Target, the crossover junction endodeoxyribonuclease RuvC from Thermotoga petrophila: MRILGVDPGYGIVGIGIIEVSGNRISHVFHGTIETPKDLPAEKRLKRIYEEFLKVLERFSPDECAMEKLFFVKNVTTAIGVGEARGVLLLALAEKNIPVFEYAPNEVKVSLSGYGRASKKQIQENIKRFLNLSEIPRPDDAADALAIAWCHALQSRARRVTHGEN

Starting design, a 94-residue minibinder: SDNAPLSNKQKGRIFRKLLAQLVKLADDPKDEKARQDALEYVRILRRQGFSKQKIIVILYRHAYIEGVEDIDEALEAGDRLTDEVIAEEAAANQ

This is the structural model for those sequences.
């Protein structure tokens, strides 16, 4: 099963792709979709949509995971993230890719278990668990891999507890 | 004591010990000592505030790190024993 993690951050969309095969979870890809801040909103959203469709066509993920948005400090940032999420969700719906959402704490628990964990510790765990030679960059791509990892663990735990194998 | 919070290191030891008993139970479901030890580890984690879903996800993380081959069987045992402990908790509140 191939899982796409998406971090629709401010101005940058993080992309992380992993493969689950039996007990093995392996890295496939990570990167970003970036749009210039001075590009008109409709052209920015069109670029996000087109580049995201290329990602979906290139990698053919079976499922997508996103982080829930609970709190934003800036109204303009919140609107922009919401617009980007809408475009991403539309592309996923067109490709019939189911979407799963996780709270930030669920992502953290899946990577660090219990207790507090710094952003650096979470990134080091991603490197370790996916057997990478270095911490993935930029931070938005690492966050997207973390979200994909969270879905891998949460989805298998749900199947076990509900008997959905 | 009154269920004082465990350190992260202590919690990690409990999860690894729980996983070891669940692997034994996956291999031999009639191992009553492993079953009782696992139940006690689950009771400890429940008293520390871990939800069932969180227990299972963290067990999977440990099983992955340790290279457990029969992950689903171990997690299924964990699911059943956690449900038993939750039922004990509900009965104690009646």
């Amino acid at each position: 099963m191939r899982i796409l993690g998406v971090d629709p951050g401010y101005g940058i969309v993080g992309i992380g792709i992993i493969e689950v095969s039996g007990n093995r979870i392996s890295h496939v890809f990570h990167g970003t979709i970036e749009t210039p801040k001075d590009l008109p909103a409709e052209k920015r959203l069109k670029r996000i949509y087109e580049e995201f469709l290329k990602v979906l066509e290139r990698f053919s993920p079976d499922e997508c995971a996103m982080e829930k948005l609970f709190f934003v400090k800036n109204v303009t940032t919140a609107i922009g993230v919401g617009e980007a999420r809408g475009v991403l969700l539309l592309a996923l719906a067109e490709k019939n890719i189911p979407v799963f959402e996780y709270a930030p704490n669920e992502v953290k628990v899946s990577l660090s278990g219990y207790g507090r964990a710094s952003k650096k510790q979470i990134q080091e765990n991603i490197k370790r668990f996916l057997n990478l030679s270095e911490i993935p960059r930029p931070d938005d791509a690492a966050d997207a891999l973390a979200i994909a990892w969270c879905h891998a663990l949460q989805s298998r735990a749900r199947r076990v507890t509900h008997g959905e194998n | 004591s009154d269920n004082a919070p465990l350190s992260n290191k202590q919690k990690g030891r409990i999860f690894r010990k729980l996983l070891a008993q669940l692997v034994k139970l996956a291999d031999d479901p009639k191992d009553e000592k492993a079953r009782q030890d696992a139940l006690e580890y689950v009771r400890i984690l429940r008293r520390q505030g871990f939800s069932k879903q969180k227990i299972i996800v963290i067990l999977y993380r440990h099983a992955y790190i340790e290279g457990v081959e029969d992950i689903d069987e171990a997690l299924e045992a964990g699911d059943r024993l956690t449900d038993e402990v939750i039922a004990e908790e509900a009965a104690a509140n009646q």

The site centres on the target's C-terminal helix, from W149 to T161, flanked by target residues N23 to I25, V109 to Y114, and F129. Binder helix 3 lies across this surface, helix 4 meets the end of the target helix, and helix 1 rests against target Y114. All structures and outcomes here are computed predictions, and none comes from an experiment. Each mutant is compared with the template, the best design up to that point.

Q53H/E69P is predicted to improve binding and becomes the template. In helix 3, H53 keeps the glutamine's hydrogen bond to target Q154 and adds packing against target A157 and R158. In the following loop, P69 preserves a backbone hydrogen bond to target N23. The ring's extra contact or a stiffer loop could account for the gain, but the two mutations are not tested separately.

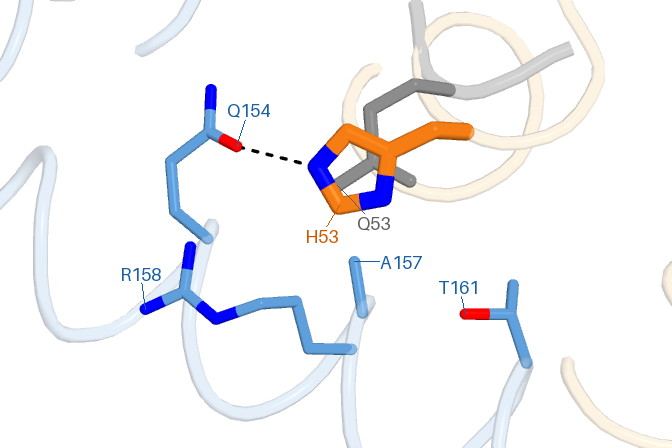
Q53H beside target Q154, A157, R158 and T161, with the old side chain in gray, the new one in orange and target residues in blue. These views use one predicted model apiece and draw its polar contacts as dashes; the description keeps to bonds found in a majority of the models.

I58H/Y60G scores far below the template. I58 packs against target V109 and Y114, whereas the more polar histidine meets V109 and G113. Glycine gives up Y60's packing and hydrogen bond with target R156 and only grazes target L153. Binder N8, K11 and G12 also lose hold of target Y114, so the cost may be spread across both patches.

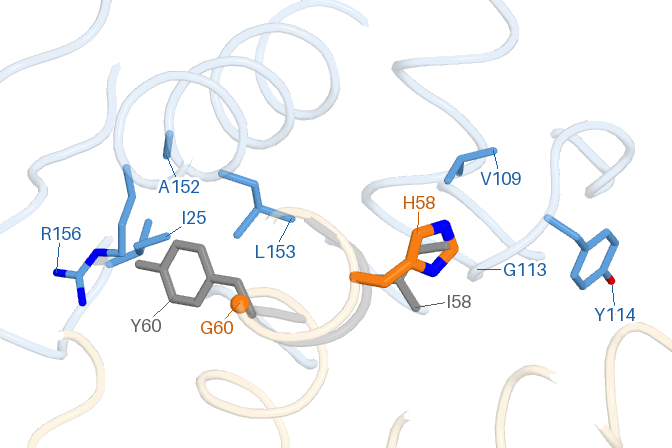
I58H/Y60G with target V109, G113, Y114, L153 and R156.

With K54E/Y60G, predicted affinity falls. E54 loses the lysine's contact with target V109, and G60 again leaves target L153 and R156 without the tyrosine ring. Glycine also tends to destabilize helices, which makes Y60G a reasonable suspect, although it has a partner mutation in both cases.

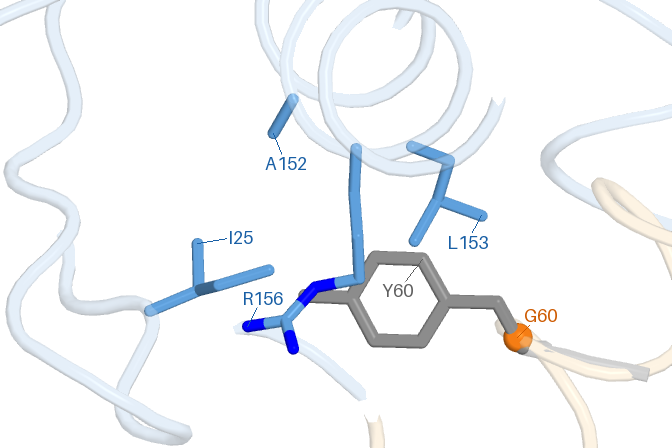
Y60G near target I25, A152, L153 and R156.

V57Y/Y64K is predicted to impair binding severely. In the template, V57 sits against target L153 and Q154, while Y64 packs against target I25, F129 and W149 and hydrogen bonds to the backbone of the first two. The mutant cannot be placed reliably, so crowding at binder position 57 and loss of the ring at 64 remain only possible causes.

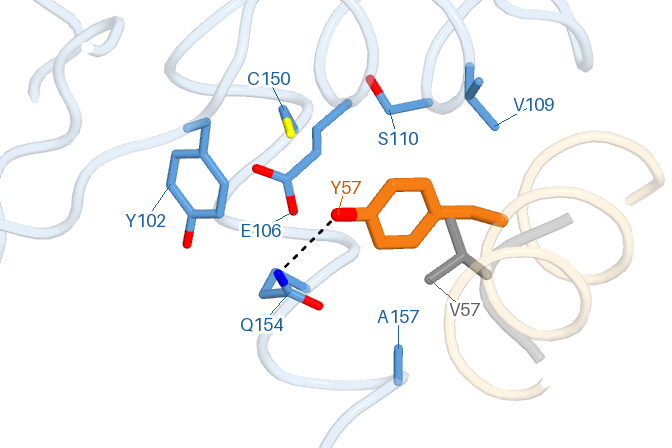
V57Y among target V109, S110, C150, Q154 and A157.

I71Q reduces predicted binding. In helix 4, I71 rests on target N23 and R156. Glutamine keeps the first contact and hydrogen bonds to the arginine, but binder Y60 loses its own bond to that residue. A nonpolar side chain against the arginine may be worth more here than another polar partner.

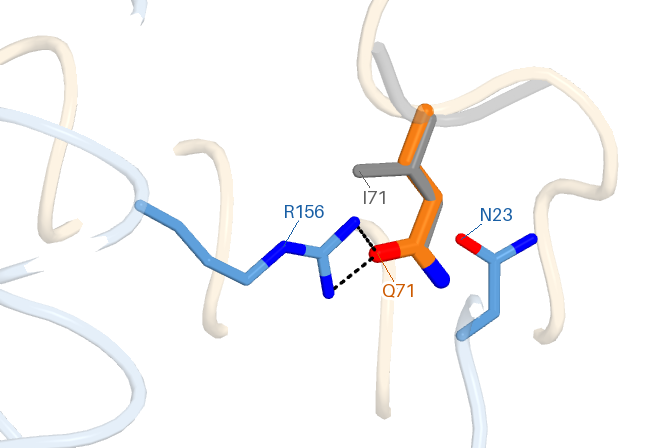
I71Q with target N23 and R156.

Predicted affinity rises with H53Y/L75A, and both mutations are carried forward. Y53 retains the contacts with target A157 and R158, and now packs against target Q154 and hydrogen bonds to its backbone as well as its side chain. A75 still reaches target V160 despite its smaller size. Binder Y60 shifts toward target A157 and V160. The tyrosine's fuller engagement is a plausible contributor, though its effect cannot be separated from the alanine's.

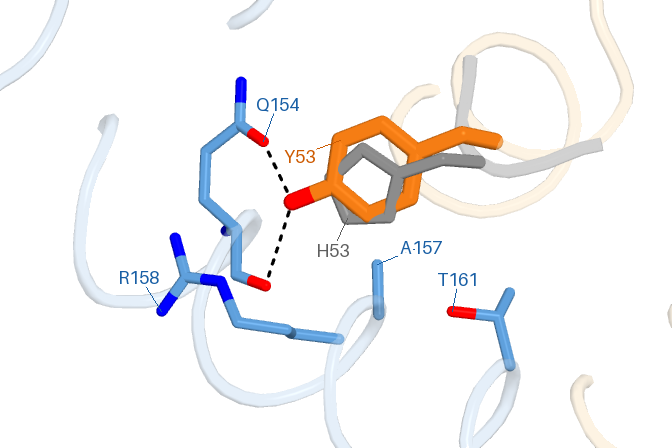
H53Y beside target Q154, A157, R158 and T161.

Y60Q/V68L scores far below the new template. Y60 covers target R156, A157 and V160, and the backbone of V68 hydrogen bonds to target N23. No dependable bound arrangement emerges for the mutant. The result fits a need for a broad ring at binder position 60, but the loop mutation may also contribute.

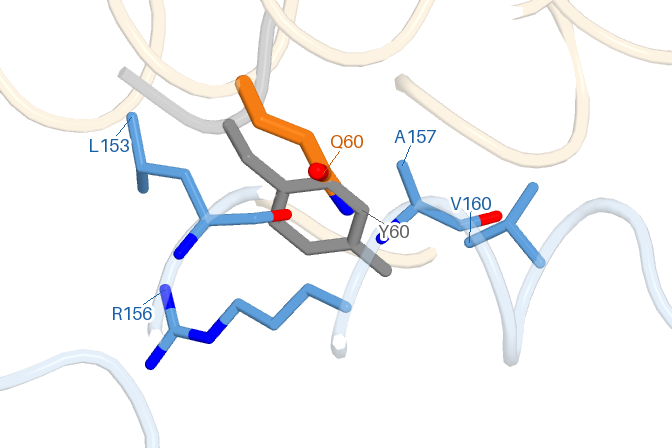
Y60Q with target L153, R156, A157 and V160.

Predicted binding is reduced by I56T/R80L. T56 touches the same target residues as isoleucine, A157, V160 and T161, but offers them less nonpolar surface. Neither arginine nor leucine at binder position 80 makes a lasting contact with the target. Poorer packing at 56 and an indirect effect from 80 are both possible.

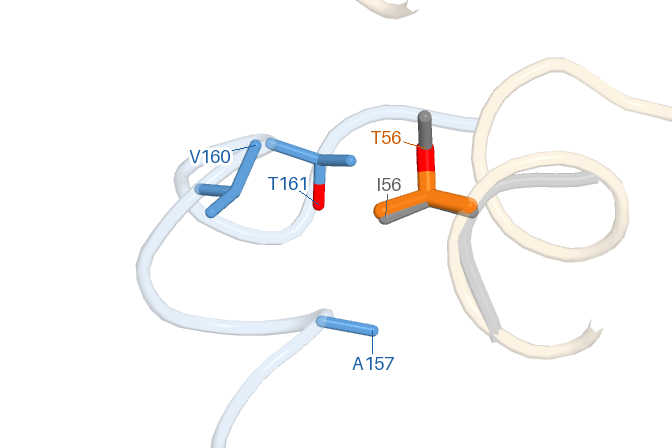
I56T against target A157, V160 and T161.

F15L leaves predicted binding essentially unchanged and is not kept. Leucine loses the phenylalanine's contact with target Y114, as do binder K11 and H62, while binder N8 gains a backbone hydrogen bond to it. This particular aromatic contact from helix 1 appears dispensable.

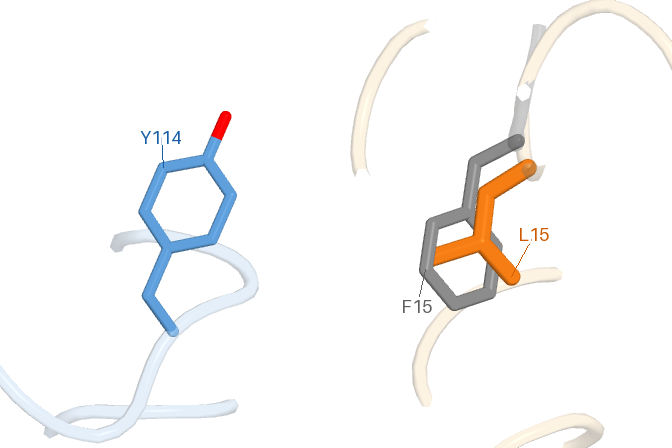
F15L and target Y114.

With R80T alone, predicted affinity falls sharply. Neither side chain engages the target steadily, and the scattered contact changes elsewhere do not explain the drop. Threonine is a poor helix former, and the arginine may support the binder's own fold, which would also fit the decline with I56T/R80L.

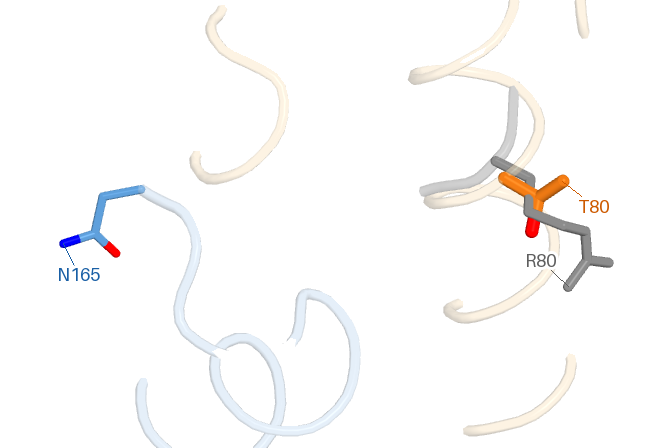
R80T and target N165.

I65M scores about level with the template, which keeps its isoleucine. Both side chains lie against target F129, suggesting that this ring accepts either a branched or a flexible hydrophobic partner.

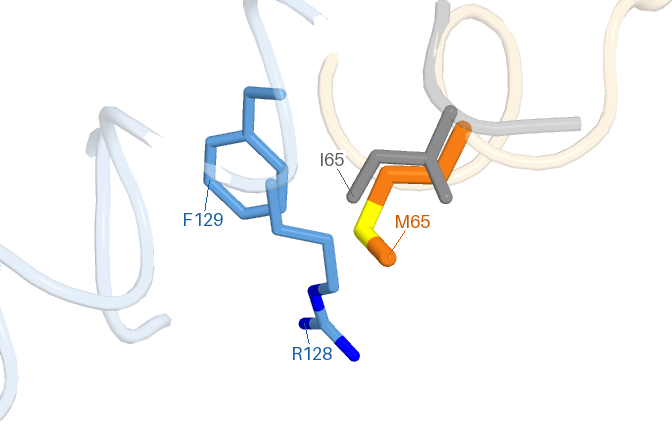
I65M beside target R128 and F129.

K52S/I56S is predicted to impair binding greatly. K52 leans on target T161, and I56 spans target A157, V160 and T161. Two short, polar serines probably cannot cover this end of the target helix, but the mutant's placement is too uncertain for its contacts to be read.

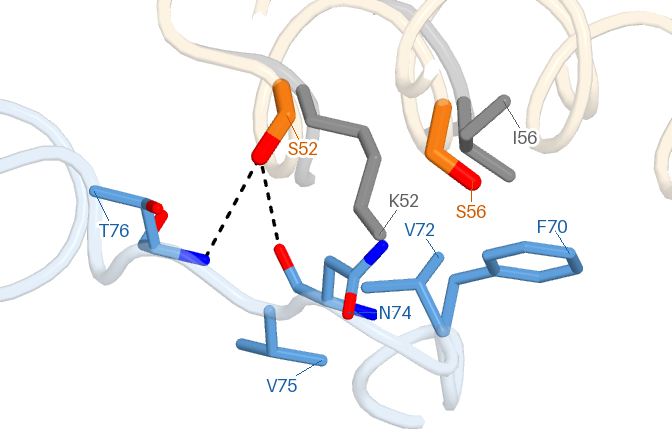
K52S/I56S, with the old binder laid onto the new pose and target F70, V72, N74, V75 and T76 drawn.

D79N scores above the template and replaces it. Asparagine packs against target V160 and T161 just as aspartate does, and binder Y53 gains a contact with T161. The mutation removes a charge with little change in shape. A neutral amide may be easier to hold against the nonpolar valine, and it may avoid repulsion from target E164.

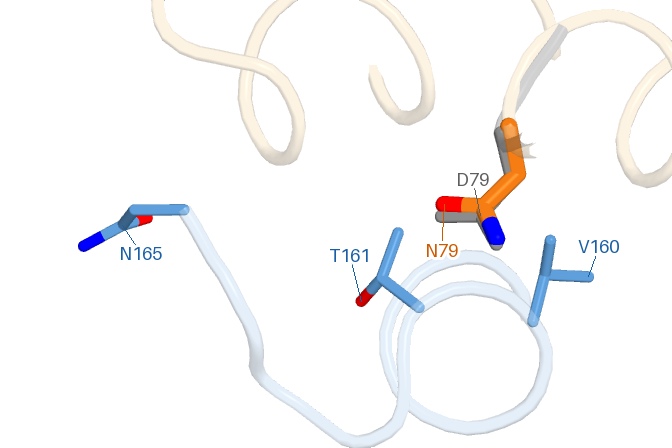
D79N near target V160, T161 and N165.

Predicted binding is greatly reduced with V57M/Y64D. M57 keeps the valine's contact with target A157 and adds target L153. In this template, Y64 packs against target N23, R24, I25, L153 and R156, and hydrogen bonds to R156. Aspartate instead touches target W149 and forms a salt bridge with R156. The charge pair may be a poor exchange for the ring's broad packing, though methionine could share the blame.

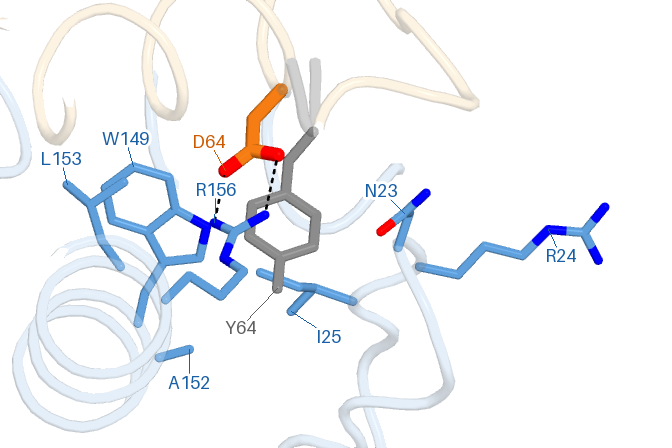
Y64D among target N23, R24, I25, W149, L153 and R156.

I56Y/I71Q lowers predicted affinity steeply. The two isoleucines normally cover target A157, V160 and T161 and target N23 and R156, respectively, and the mutant has no trustworthy binding geometry. I71Q alone costs less on an earlier template, which suggests that tyrosine adds a penalty at binder position 56, perhaps through its bulk.

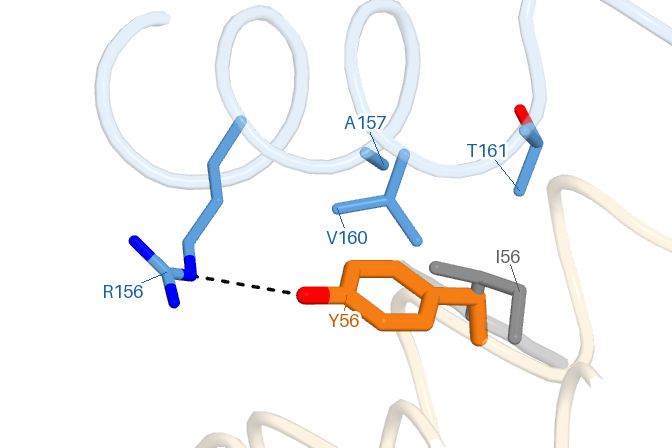
I56Y with target R156, A157, V160 and T161.

Y53Q/V57L makes no appreciable difference to predicted binding, and the template stands. Q53 trades the tyrosine's hydrogen bonds to target Q154 and its wide packing for a hydrogen bond to target T161. L57 meets target L153 and Q154, where valine meets A157. Leucine may make up for the lost ring, although neither mutation is isolated.

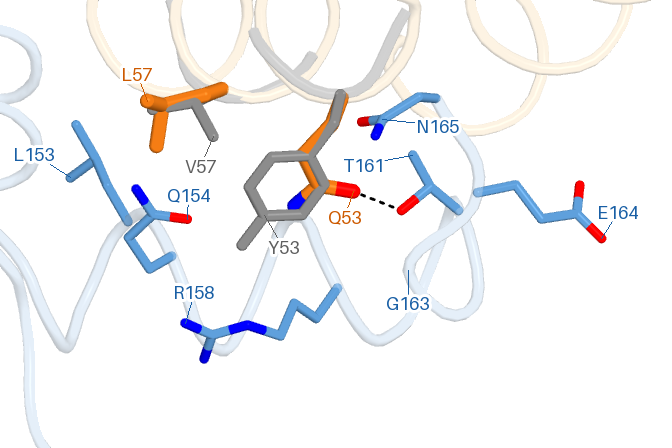
Y53Q/V57L beside target L153, Q154, R158, T161 and N165.

D72Y/A75V scores below the template. D72 forms salt bridges with target R156 and R159, which tyrosine exchanges for packing against target V160. V75, though larger than alanine, makes only glancing contact with that target valine. Losing the charge pairs is a likely cost, but the valine may also suit helix 4 less well.

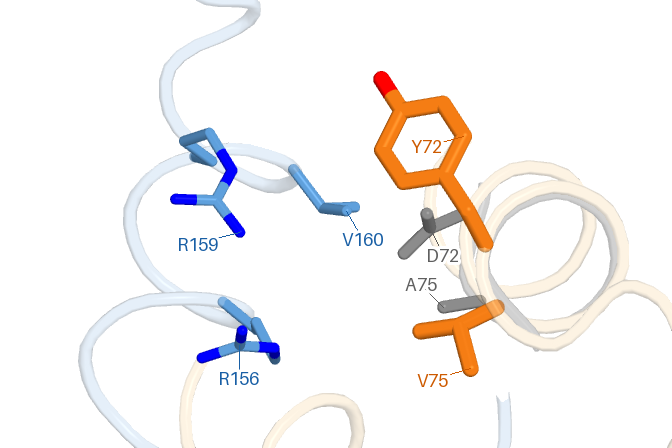
D72Y/A75V with target R156, R159 and V160.

The best design overall carries Q53Y/E69P/L75A/D79N and is predicted to bind far better than the start, with a confidently modelled interface: SDNAPLSNKQKGRIFRKLLAQLVKLADDPKDEKARQDALEYVRILRRQGFSKYKIIVILYRHAYIEGVPDIDEAAEAGNRLTDEVIAEEAAANQ

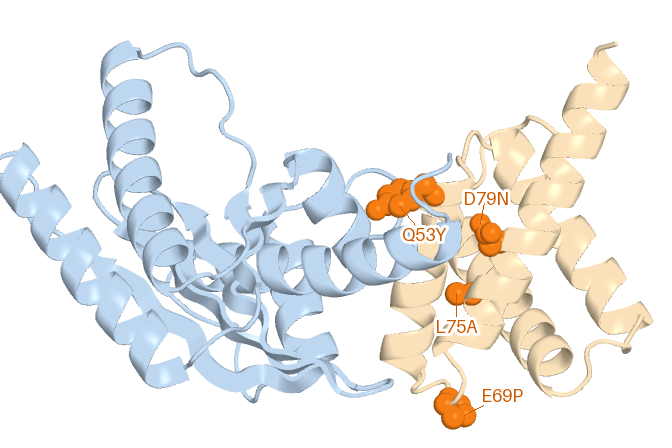
The final complex, with the target in pale blue, the binder in pale orange and the side chains that differ from the start as orange spheres.

The predictions favor a binder whose helix 3 covers the target's C-terminal helix with nonpolar and aromatic side chains. That means a medium-sized hydrophobe at binder position 56 against target A157, V160 and T161, and tyrosines at 60 and 64 around target R156, although the evidence for all three comes from paired mutations. Tyrosine at binder position 53 suits target Q154 to R158, with glutamine about as good when paired with L57.

In helix 4, the predictions prefer nonpolar I71, an acid at 72 facing target R156 and R159, and a neutral amide at 79, while alanine suffices at 75. Binder R80 is best retained even without a steady target contact, whereas positions 15 and 65 tolerate the hydrophobic swaps tried. The changes to avoid are removing the rings at binder positions 60 and 64, placing small polar or bulky aromatic residues at 56, and giving up broad packing for an isolated polar contact.